Side-chain swaps in a minibinder designed against PtsN

The site on the bacterial PTS IIA-like nitrogen-regulatory protein PtsN mixes nonpolar side chains with charges of both signs. A binder has to cover the hydrophobic surface while leaving the nearby charged groups with either water or a suitable partner.

Target sequence: MKFTELLTPQTLRQGMISSSKKRVFESIARIVEEQLPMENGEQYCFDCLFNREKLGNSGLGGGVAMPKGRLPQGTKPIGVFIQLETPIEYDAADKRDVDLIFAVLIPENMCSDYALCLPKLADYLMDKSLCKQLRSAKSADEIWKIFLHYDQCENEPSESDEEDTPISMPDNAEE

Starting minibinder, 80 residues: MSRRRYSPEEREEVRRRLVRFLRERGYDEVADQAERAFRGSVEDLKELMVRIFNLSIPIIKEGLPLVAALKDIIEMLEEQ

Structure prediction before any mutation:
């Protein structure tokens, strides 16, 4: 899965000023409503993000977070990326304040497909070189180009991406 | 189809390991839901997947082979 399958230039924010995790979630919800207008959409998206966050902190470590939200059935997944000018308290497990936030909002009927994809996307987002570039970006357009370039260059097939047979399945003991 | 098929025995093994995984991490309500869903319909398993999707990403990553197996089981049952 590629970052630019979820993101558009319109869902990126560089150098955003926010005082709290709750305020960031409000900003994410507003950005999503701008892309997908619906009745009470900002409140709907905020509630989904906030209530899901209560089930488990979305911090990935290293100042990075990947909060999740729900969208109505029949919509497309939406990604929102925010680079904060000043890190905020997030209560992440490593106690580091968060300044890079990649929110993923998924229609309920697509959760099965994305449950497998998001951990891989999170691993990519935790790439130290990528994070350094994102933190140094000076505009949303520069952030867009960073993600686009990463998807094109780091998306090269590994030697094992041919018809790959999973060897880590739970029933593959002792082989 | 390129997806793996699951025998009744393999499906039971996935249930058992998934329930154990969830209980070991304190997700007893989700584990109880998993027990019920494997005895229920494919719709129940799909609701379980939504519940698992809402777990934190590090937890999903730790259980990724089990999550993948659950997805395969759901897809197999939808074809029947």
């Amino acid at each position: 899965m590629k970052f630019t399958e979820l993101l558009t230039p319109q869902t990126l924010r560089q150098g955003m000023i926010s005082s709290s995790k709750k305020r960031v979630f409000e900003s994410i919800a507003r950005i999503v409503e701008e892309q997908l207008p619906m009745e009470n959409g900002e409140q709907y998206c905020f509630d989904c993000l906030f209530n899901r966050e209560k089930l488990g902190n979305s911090g990935l470590g290293g100042g990075v977070a990947m909060p999740k939200g729900r969208l109505p059935q029949g919509t497309k997944p939406i990604g929102v990326f925010i680079q904060l000018e000043t890190p905020i308290e997030y209560d992440a497990a490593d106690k580091r304040d968060v300044d890079l936030i990649f929110a993923v909002l998924i229609p309920e009927n697509m959760c099965s497909d994305y449950a497998l994809c998001l951990p891989k996307l999170a691993d990519y987002l935790m790439d130290k070189s990528l994070c350094k570039q994102l933190r140094s970006a000076k505009s949303a357009d520069e952030i867009w180009k960073i993600f686009l370039h990463y998807d094109q260059c780091e998306n090269e097939p590994s030697e094992s991406d041919e018809e790959d047979t999973p060897i880590s399945m739970p029933d593959n003991a002792e082989e | 189809m390129s997806r793996r098929r699951y025998s009744p025995e393999e499906r039971e093994e996935v249930r058992r390991r998934l329930v154990r995984f969830l209980r070991e991490r304190g997700y007893d309500e989700v584990a109880d839901q998993a027990e019920r869903a494997f005895r229920g319909s494919v719709e129940d398993l799909k609701e379980l997947m939504v519940r698992i999707f809402n777990l934190s990403i590090p937890i999903i990553k730790e259980g990724l082979p089990l999550v993948a197996a659950l997805k395969d089981i759901i897809e197999m049952l939808e074809e029947q």

All structures and outcomes here are computed rather than measured, with each effect inferred from a model of the complex. In the starting model, the binder's third and fourth helices and the loop between them face the site. Its nonpolar part includes target Ile106, Leu116, Leu118 and Pro119, and its charges include target Arg52, Lys68, Arg70, Asp113 and Asp123. Each mutant is made from the running best, initially the starting design, and compared with it.

1. Leu55Asp alters the binder's connecting loop, where the leucine backbone hydrogen-bonds to target Arg52 and Lys68. The mutant is predicted to bind far worse and is dropped. It has no reliable placement on the target. Although an acid might seem suited to these basic neighbours, the original bonds use the main chain, and aspartate may disturb the loop shape that presents it.

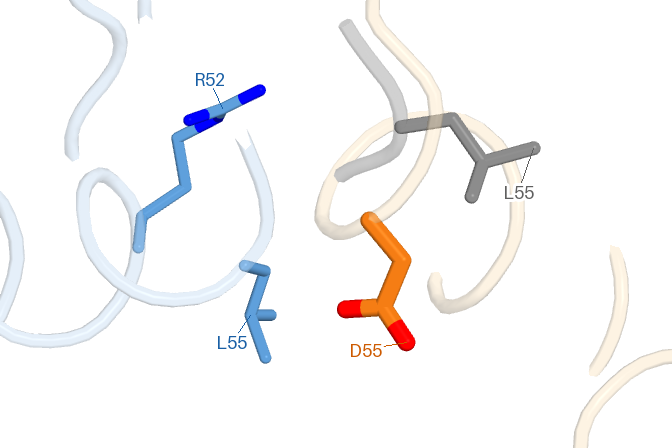
Leu55Asp, laid onto the earlier design's pose near target Arg52 and Leu55, with the old side chain gray, the new one orange and target residues blue. These views use one predicted model apiece and draw its polar contacts as dashes; some don't hold up in repeat predictions, and the text doesn't count them.

2. Ile57Asp replaces a residue in the binder's fourth helix that rests against target Leu60, Met66, Pro119 and Ala122. A much weaker binder is expected, so isoleucine stays. The model cannot settle on a bound arrangement, probably because pressing a carboxylate into this nonpolar patch strips away water without supplying a partner.

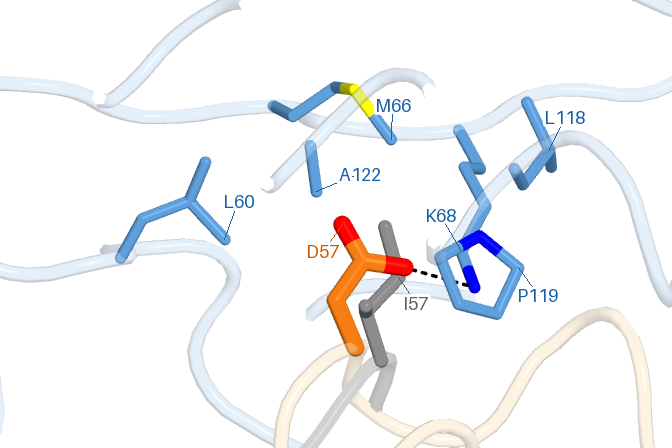
Ile57Asp with target Leu60, Met66, Lys68, Leu118, Pro119 and Ala122.

3. Phe53Leu and Ile60Leu come together. Binder Phe53, in the third helix, contacts target Lys68, Ile106, Cys111, Tyr114, Ala115 and Leu118 and makes a backbone hydrogen bond to Lys68, while Ile60, in the fourth, touches target Pro119. The pair is predicted to impair binding severely and is discarded. No dependable pose emerges. Leucine may underfill the space the ring occupied, but the two swaps cannot be separated.

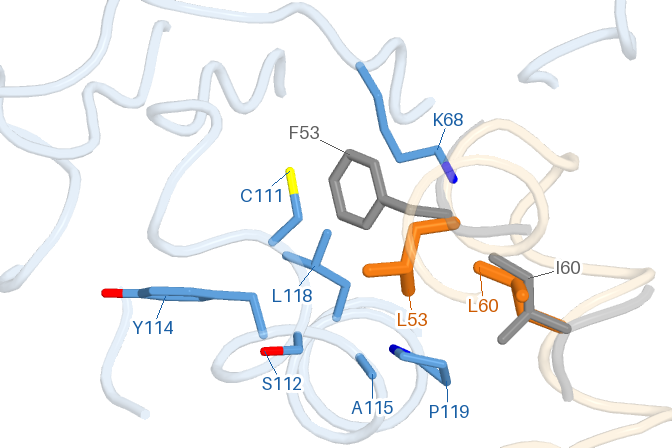
Phe53Leu and Ile60Leu with target Lys68, Cys111, Ser112, Tyr114, Ala115, Leu118 and Pro119.

4. Lys61Phe changes a fourth-helix lysine that lies against target Pro119 and forms a salt bridge with Asp123. Predicted binding is far worse, and lysine is retained. The ring touches both target residues but cannot pair with the acid. The binder also shifts, and its Lys71 loses a salt bridge to target Asp113, so the loss of both ion pairs is a likely cause.

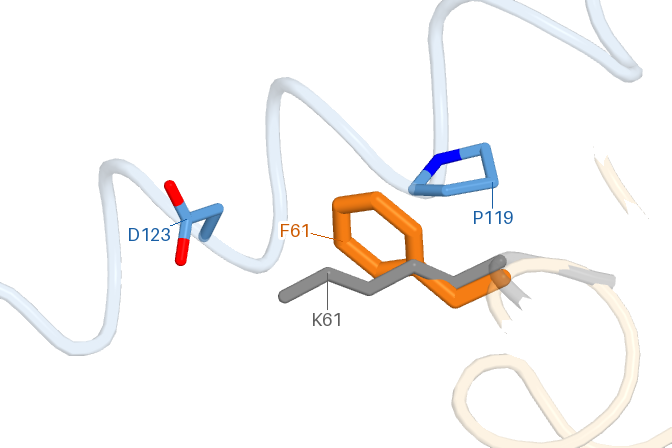
Lys61Phe beside target Pro119 and Asp123.

5. Ser56Thr is combined with Pro65Leu. The binder's loop serine grazes target Arg52 and Asn57, and its fourth-helix proline brushes target Ser168, Met169 and Pro170. This mutant is expected to be a far weaker binder, and neither swap is kept. Its docking is uncertain. Such light contacts explain little, though either swap could alter the local backbone shape.

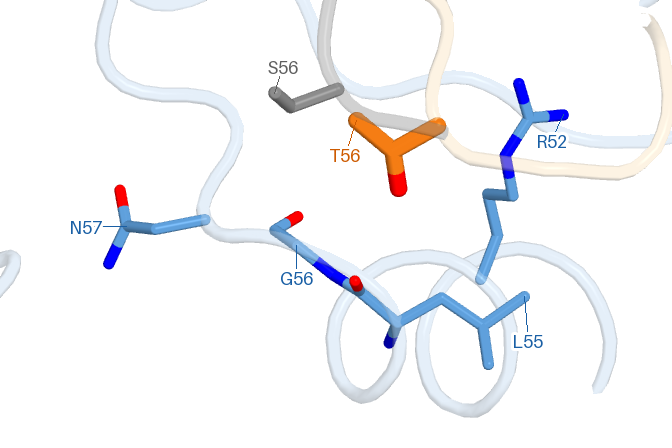
Ser56Thr with target Arg52, Leu55, Gly56 and Asn57.

6. Pro65Glu changes only that proline, which sits at the fringe of target Ser168, Met169 and Pro170. The swap is predicted to impair binding greatly and is rejected. Again the binder has no well-defined position. Since both mutants lacking the proline fare badly, its backbone constraint may matter more than its contacts.

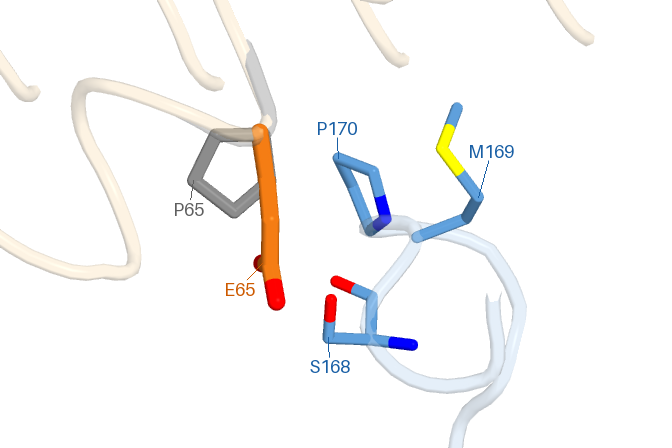
Pro65Glu, laid onto the earlier design's pose, with target Ser168, Met169 and Pro170.

7. Met49Leu replaces a third-helix methionine that leans on target Ser112. The mutant is predicted to bind much worse, leaving the starting design as the running best. The modelled complex is too uncertain to show new contacts. Branched leucine may fit poorly where the longer, flexible methionine can adapt.

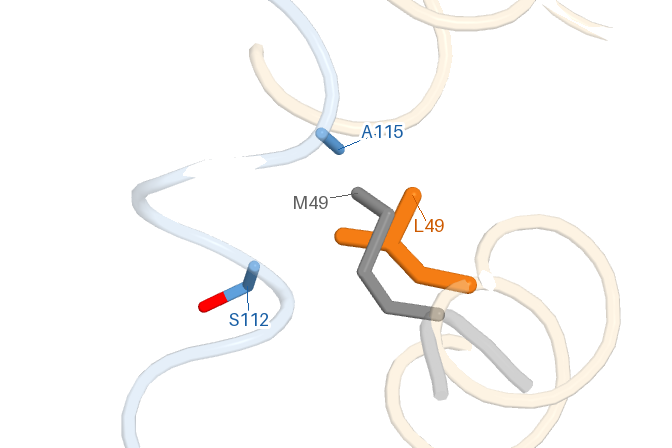
Met49Leu near target Ser112 and Ala115.

8. Asn54Asp sits at the end of the binder's third helix, where asparagine touches target Arg52 and hydrogen-bonds to it through the backbone. This swap is predicted to improve binding, and the mutant becomes the running best. Aspartate keeps those interactions, reaches target Leu55 and forms a salt bridge with target Arg70. Binder Val50 and Phe53 also gain contact with Arg70, while Val50 leaves target Glu108 and binder Leu55 loses its bond to Arg52. The likely benefit is a complementary charge added with almost no change in size.

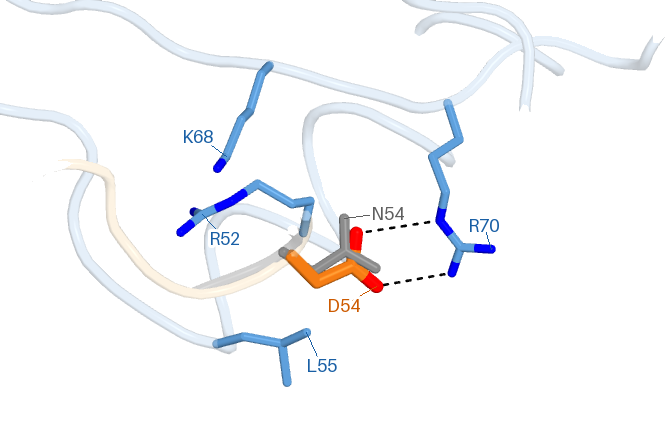
Asn54Asp with target Arg52, Leu55, Lys68 and Arg70.

9. Arg51Lys and Ala69Leu alter the binder's third and fourth helices at positions with no persistent target contact. The result is expected to be a much weaker binder and is set aside. It cannot be placed reliably, and interface contacts do not explain why. One or both swaps may disturb the binder's own fold.

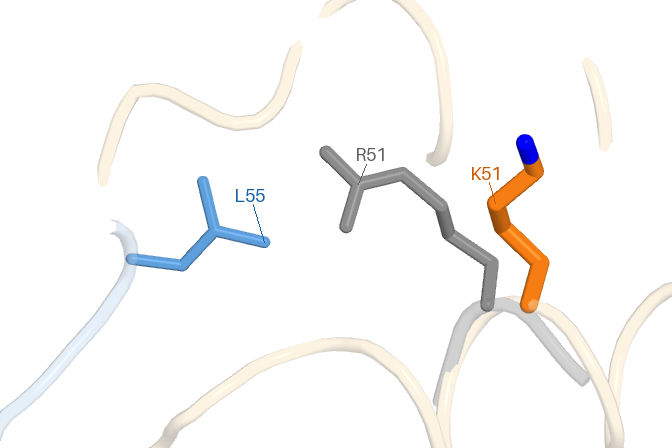
Arg51Lys with target Leu55.

10. Ile60Val shortens a binder side chain that meets target Pro119. Predicted binding is about the same, so the running best keeps isoleucine. Valine still reaches the proline, suggesting that the extra carbon contributes little.

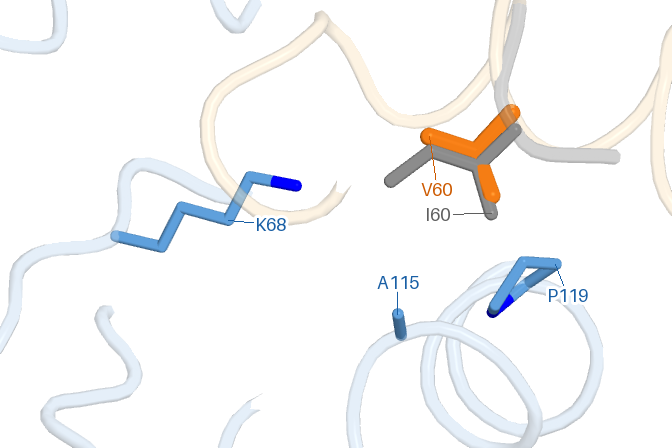
Ile60Val with target Lys68, Ala115 and Pro119.

11. Phe53Leu is now paired with Leu64Val. The binder's ring lies among target Lys68, Arg70, Ile106, Cys111, Tyr114, Ala115 and Leu118, and its fourth-helix Leu64 rests on target Leu116. The mutant is predicted to bind far worse and is not carried forward. Leu53 keeps the backbone bond to Lys68 but otherwise lies against only target Ser112 and Ala115, and Val64 scarcely reaches Leu116. The binder moves, and its Lys71 loses packing against target Asp113 and Leu116. Poorer nonpolar filling is a plausible cause, although neither swap is tested alone.

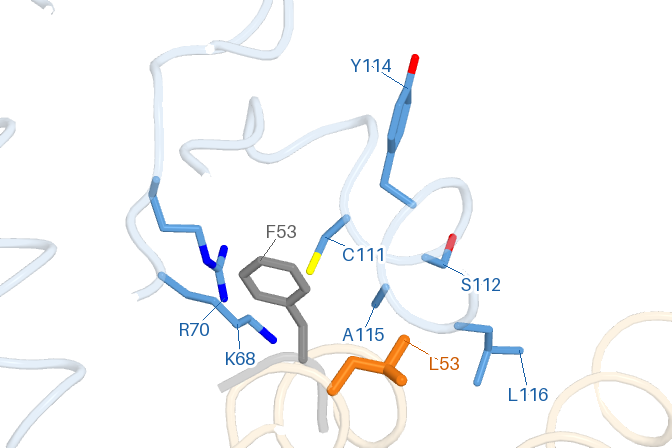
Phe53Leu with target Lys68, Arg70, Cys111, Ser112, Tyr114, Ala115 and Leu116.

12. Lys61Arg exchanges one base for another where the binder meets target Pro119 and pairs with Asp123. A weaker binder is expected, and lysine stays. Arginine preserves both interactions and adds a hydrogen bond to the Pro119 backbone, yet the pose shifts. With the phenylalanine result, this suggests that the position needs lysine's slender shape as well as its charge.

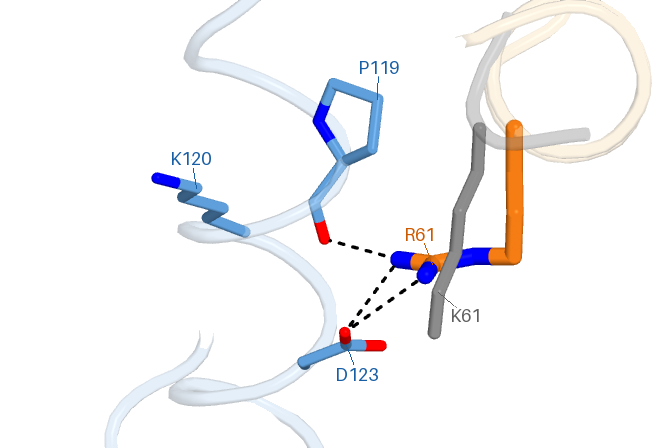
Lys61Arg with target Pro119, Lys120 and Asp123.

13. Arg4His and Val50Leu are made together. Binder Arg4 lies in a loop without lasting target contact, while Val50, in the third helix, touches target Arg70. The mutant is predicted to bind better, and both swaps enter the running best. Leu50 contacts target Arg70, Glu108 and Cys111, whereas His4 has no regular partner on the target. Elsewhere, binder Ile57 gains target Leu118 and binder Phe53 loses target Tyr114. Leucine's longer reach could explain the gain, but a contribution from His4 cannot be excluded.

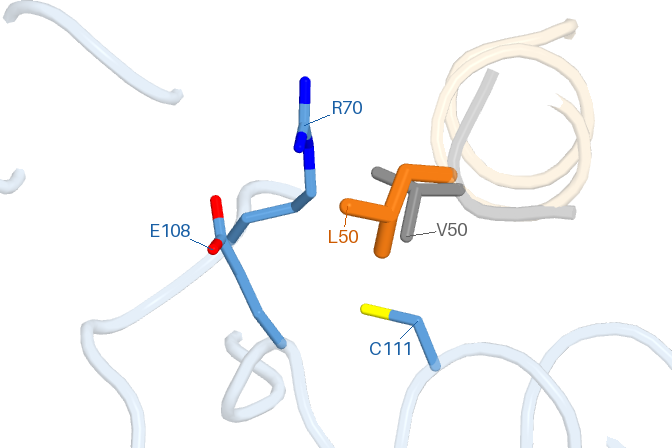
Val50Leu with target Arg70, Glu108 and Cys111.

14. Ala68Met enlarges a fourth-helix residue that touches target Leu116. The swap leaves predicted binding essentially unchanged and is not adopted. Methionine meets the same leucine and finds no further partner, so its added bulk appears to be merely tolerated.

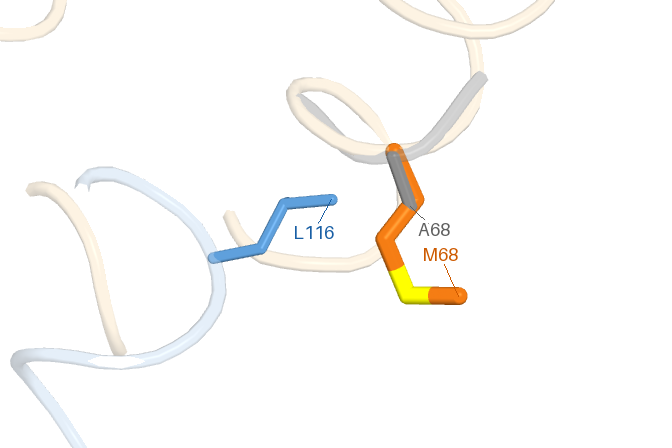
Ala68Met beside target Leu116.

15. Ile57Val trims the binder residue now lying against target Met66, Leu118 and Pro119. The mutant is expected to bind about as well, and the running best stands. Valine retains only the Pro119 contact. Set beside the aspartate mutant, this suggests that nonpolar character matters more here than full reach.

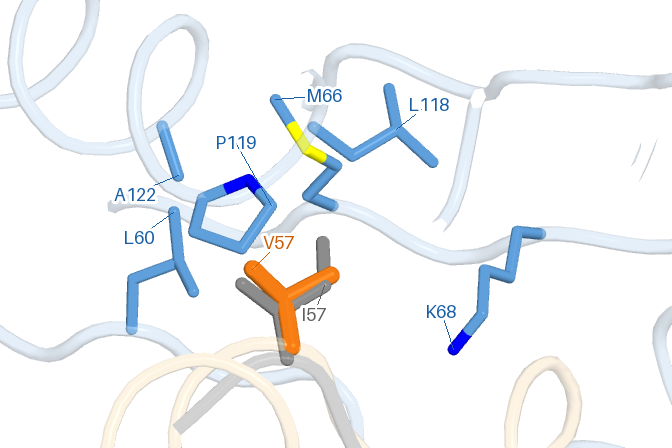
Ile57Val with target Leu60, Met66, Lys68, Leu118, Pro119 and Ala122.

16. Leu64Ile moves the branch point of a binder side chain resting on target Leu116. No appreciable change in binding is predicted, and leucine remains. Isoleucine maintains the contact, so either shape seems to cover this surface adequately.

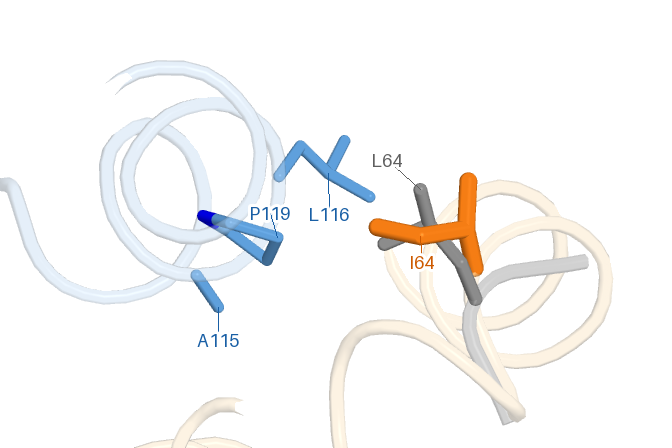
Leu64Ile with target Ala115, Leu116 and Pro119.

The best design overall is mutant 13, which carries Arg4His, Val50Leu and Asn54Asp. It is expected to be a far stronger binder than the starting design, and its interface is modelled with confidence.

Final sequence: MSRHRYSPEEREEVRRRLVRFLRERGYDEVADQAERAFRGSVEDLKELMLRIFDLSIPIIKEGLPLVAALKDIIEMLEEQ

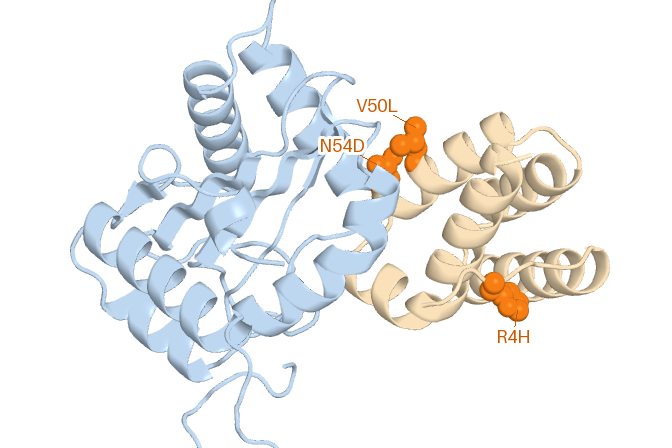
The whole final complex, with the target pale blue, the binder pale orange and the side chains that differ from the start as orange spheres.

The predictions favor a nonpolar interface supported by matched charges. On the binder's third helix, they favor aspartate at 54 to pair with target Arg70, and methionine at 49. They also favor phenylalanine at 53 and leucine at 50, though the evidence for each comes from paired swaps. On the fourth helix, nonpolar residues at 57, 60, 64 and 68 cover the surface around target Pro119 and Leu116, with some freedom in size or branching. Lysine is preferred at 61, opposite target Asp123, while binder Lys71 pairs with target Asp113 but is never varied.

The predictions argue against aspartate at binder positions 55 and 57, phenylalanine or arginine at 61, and replacing Pro65. They also call for caution with seemingly conservative swaps and with positions that hardly meet the target, where a side chain may be holding the binder in shape.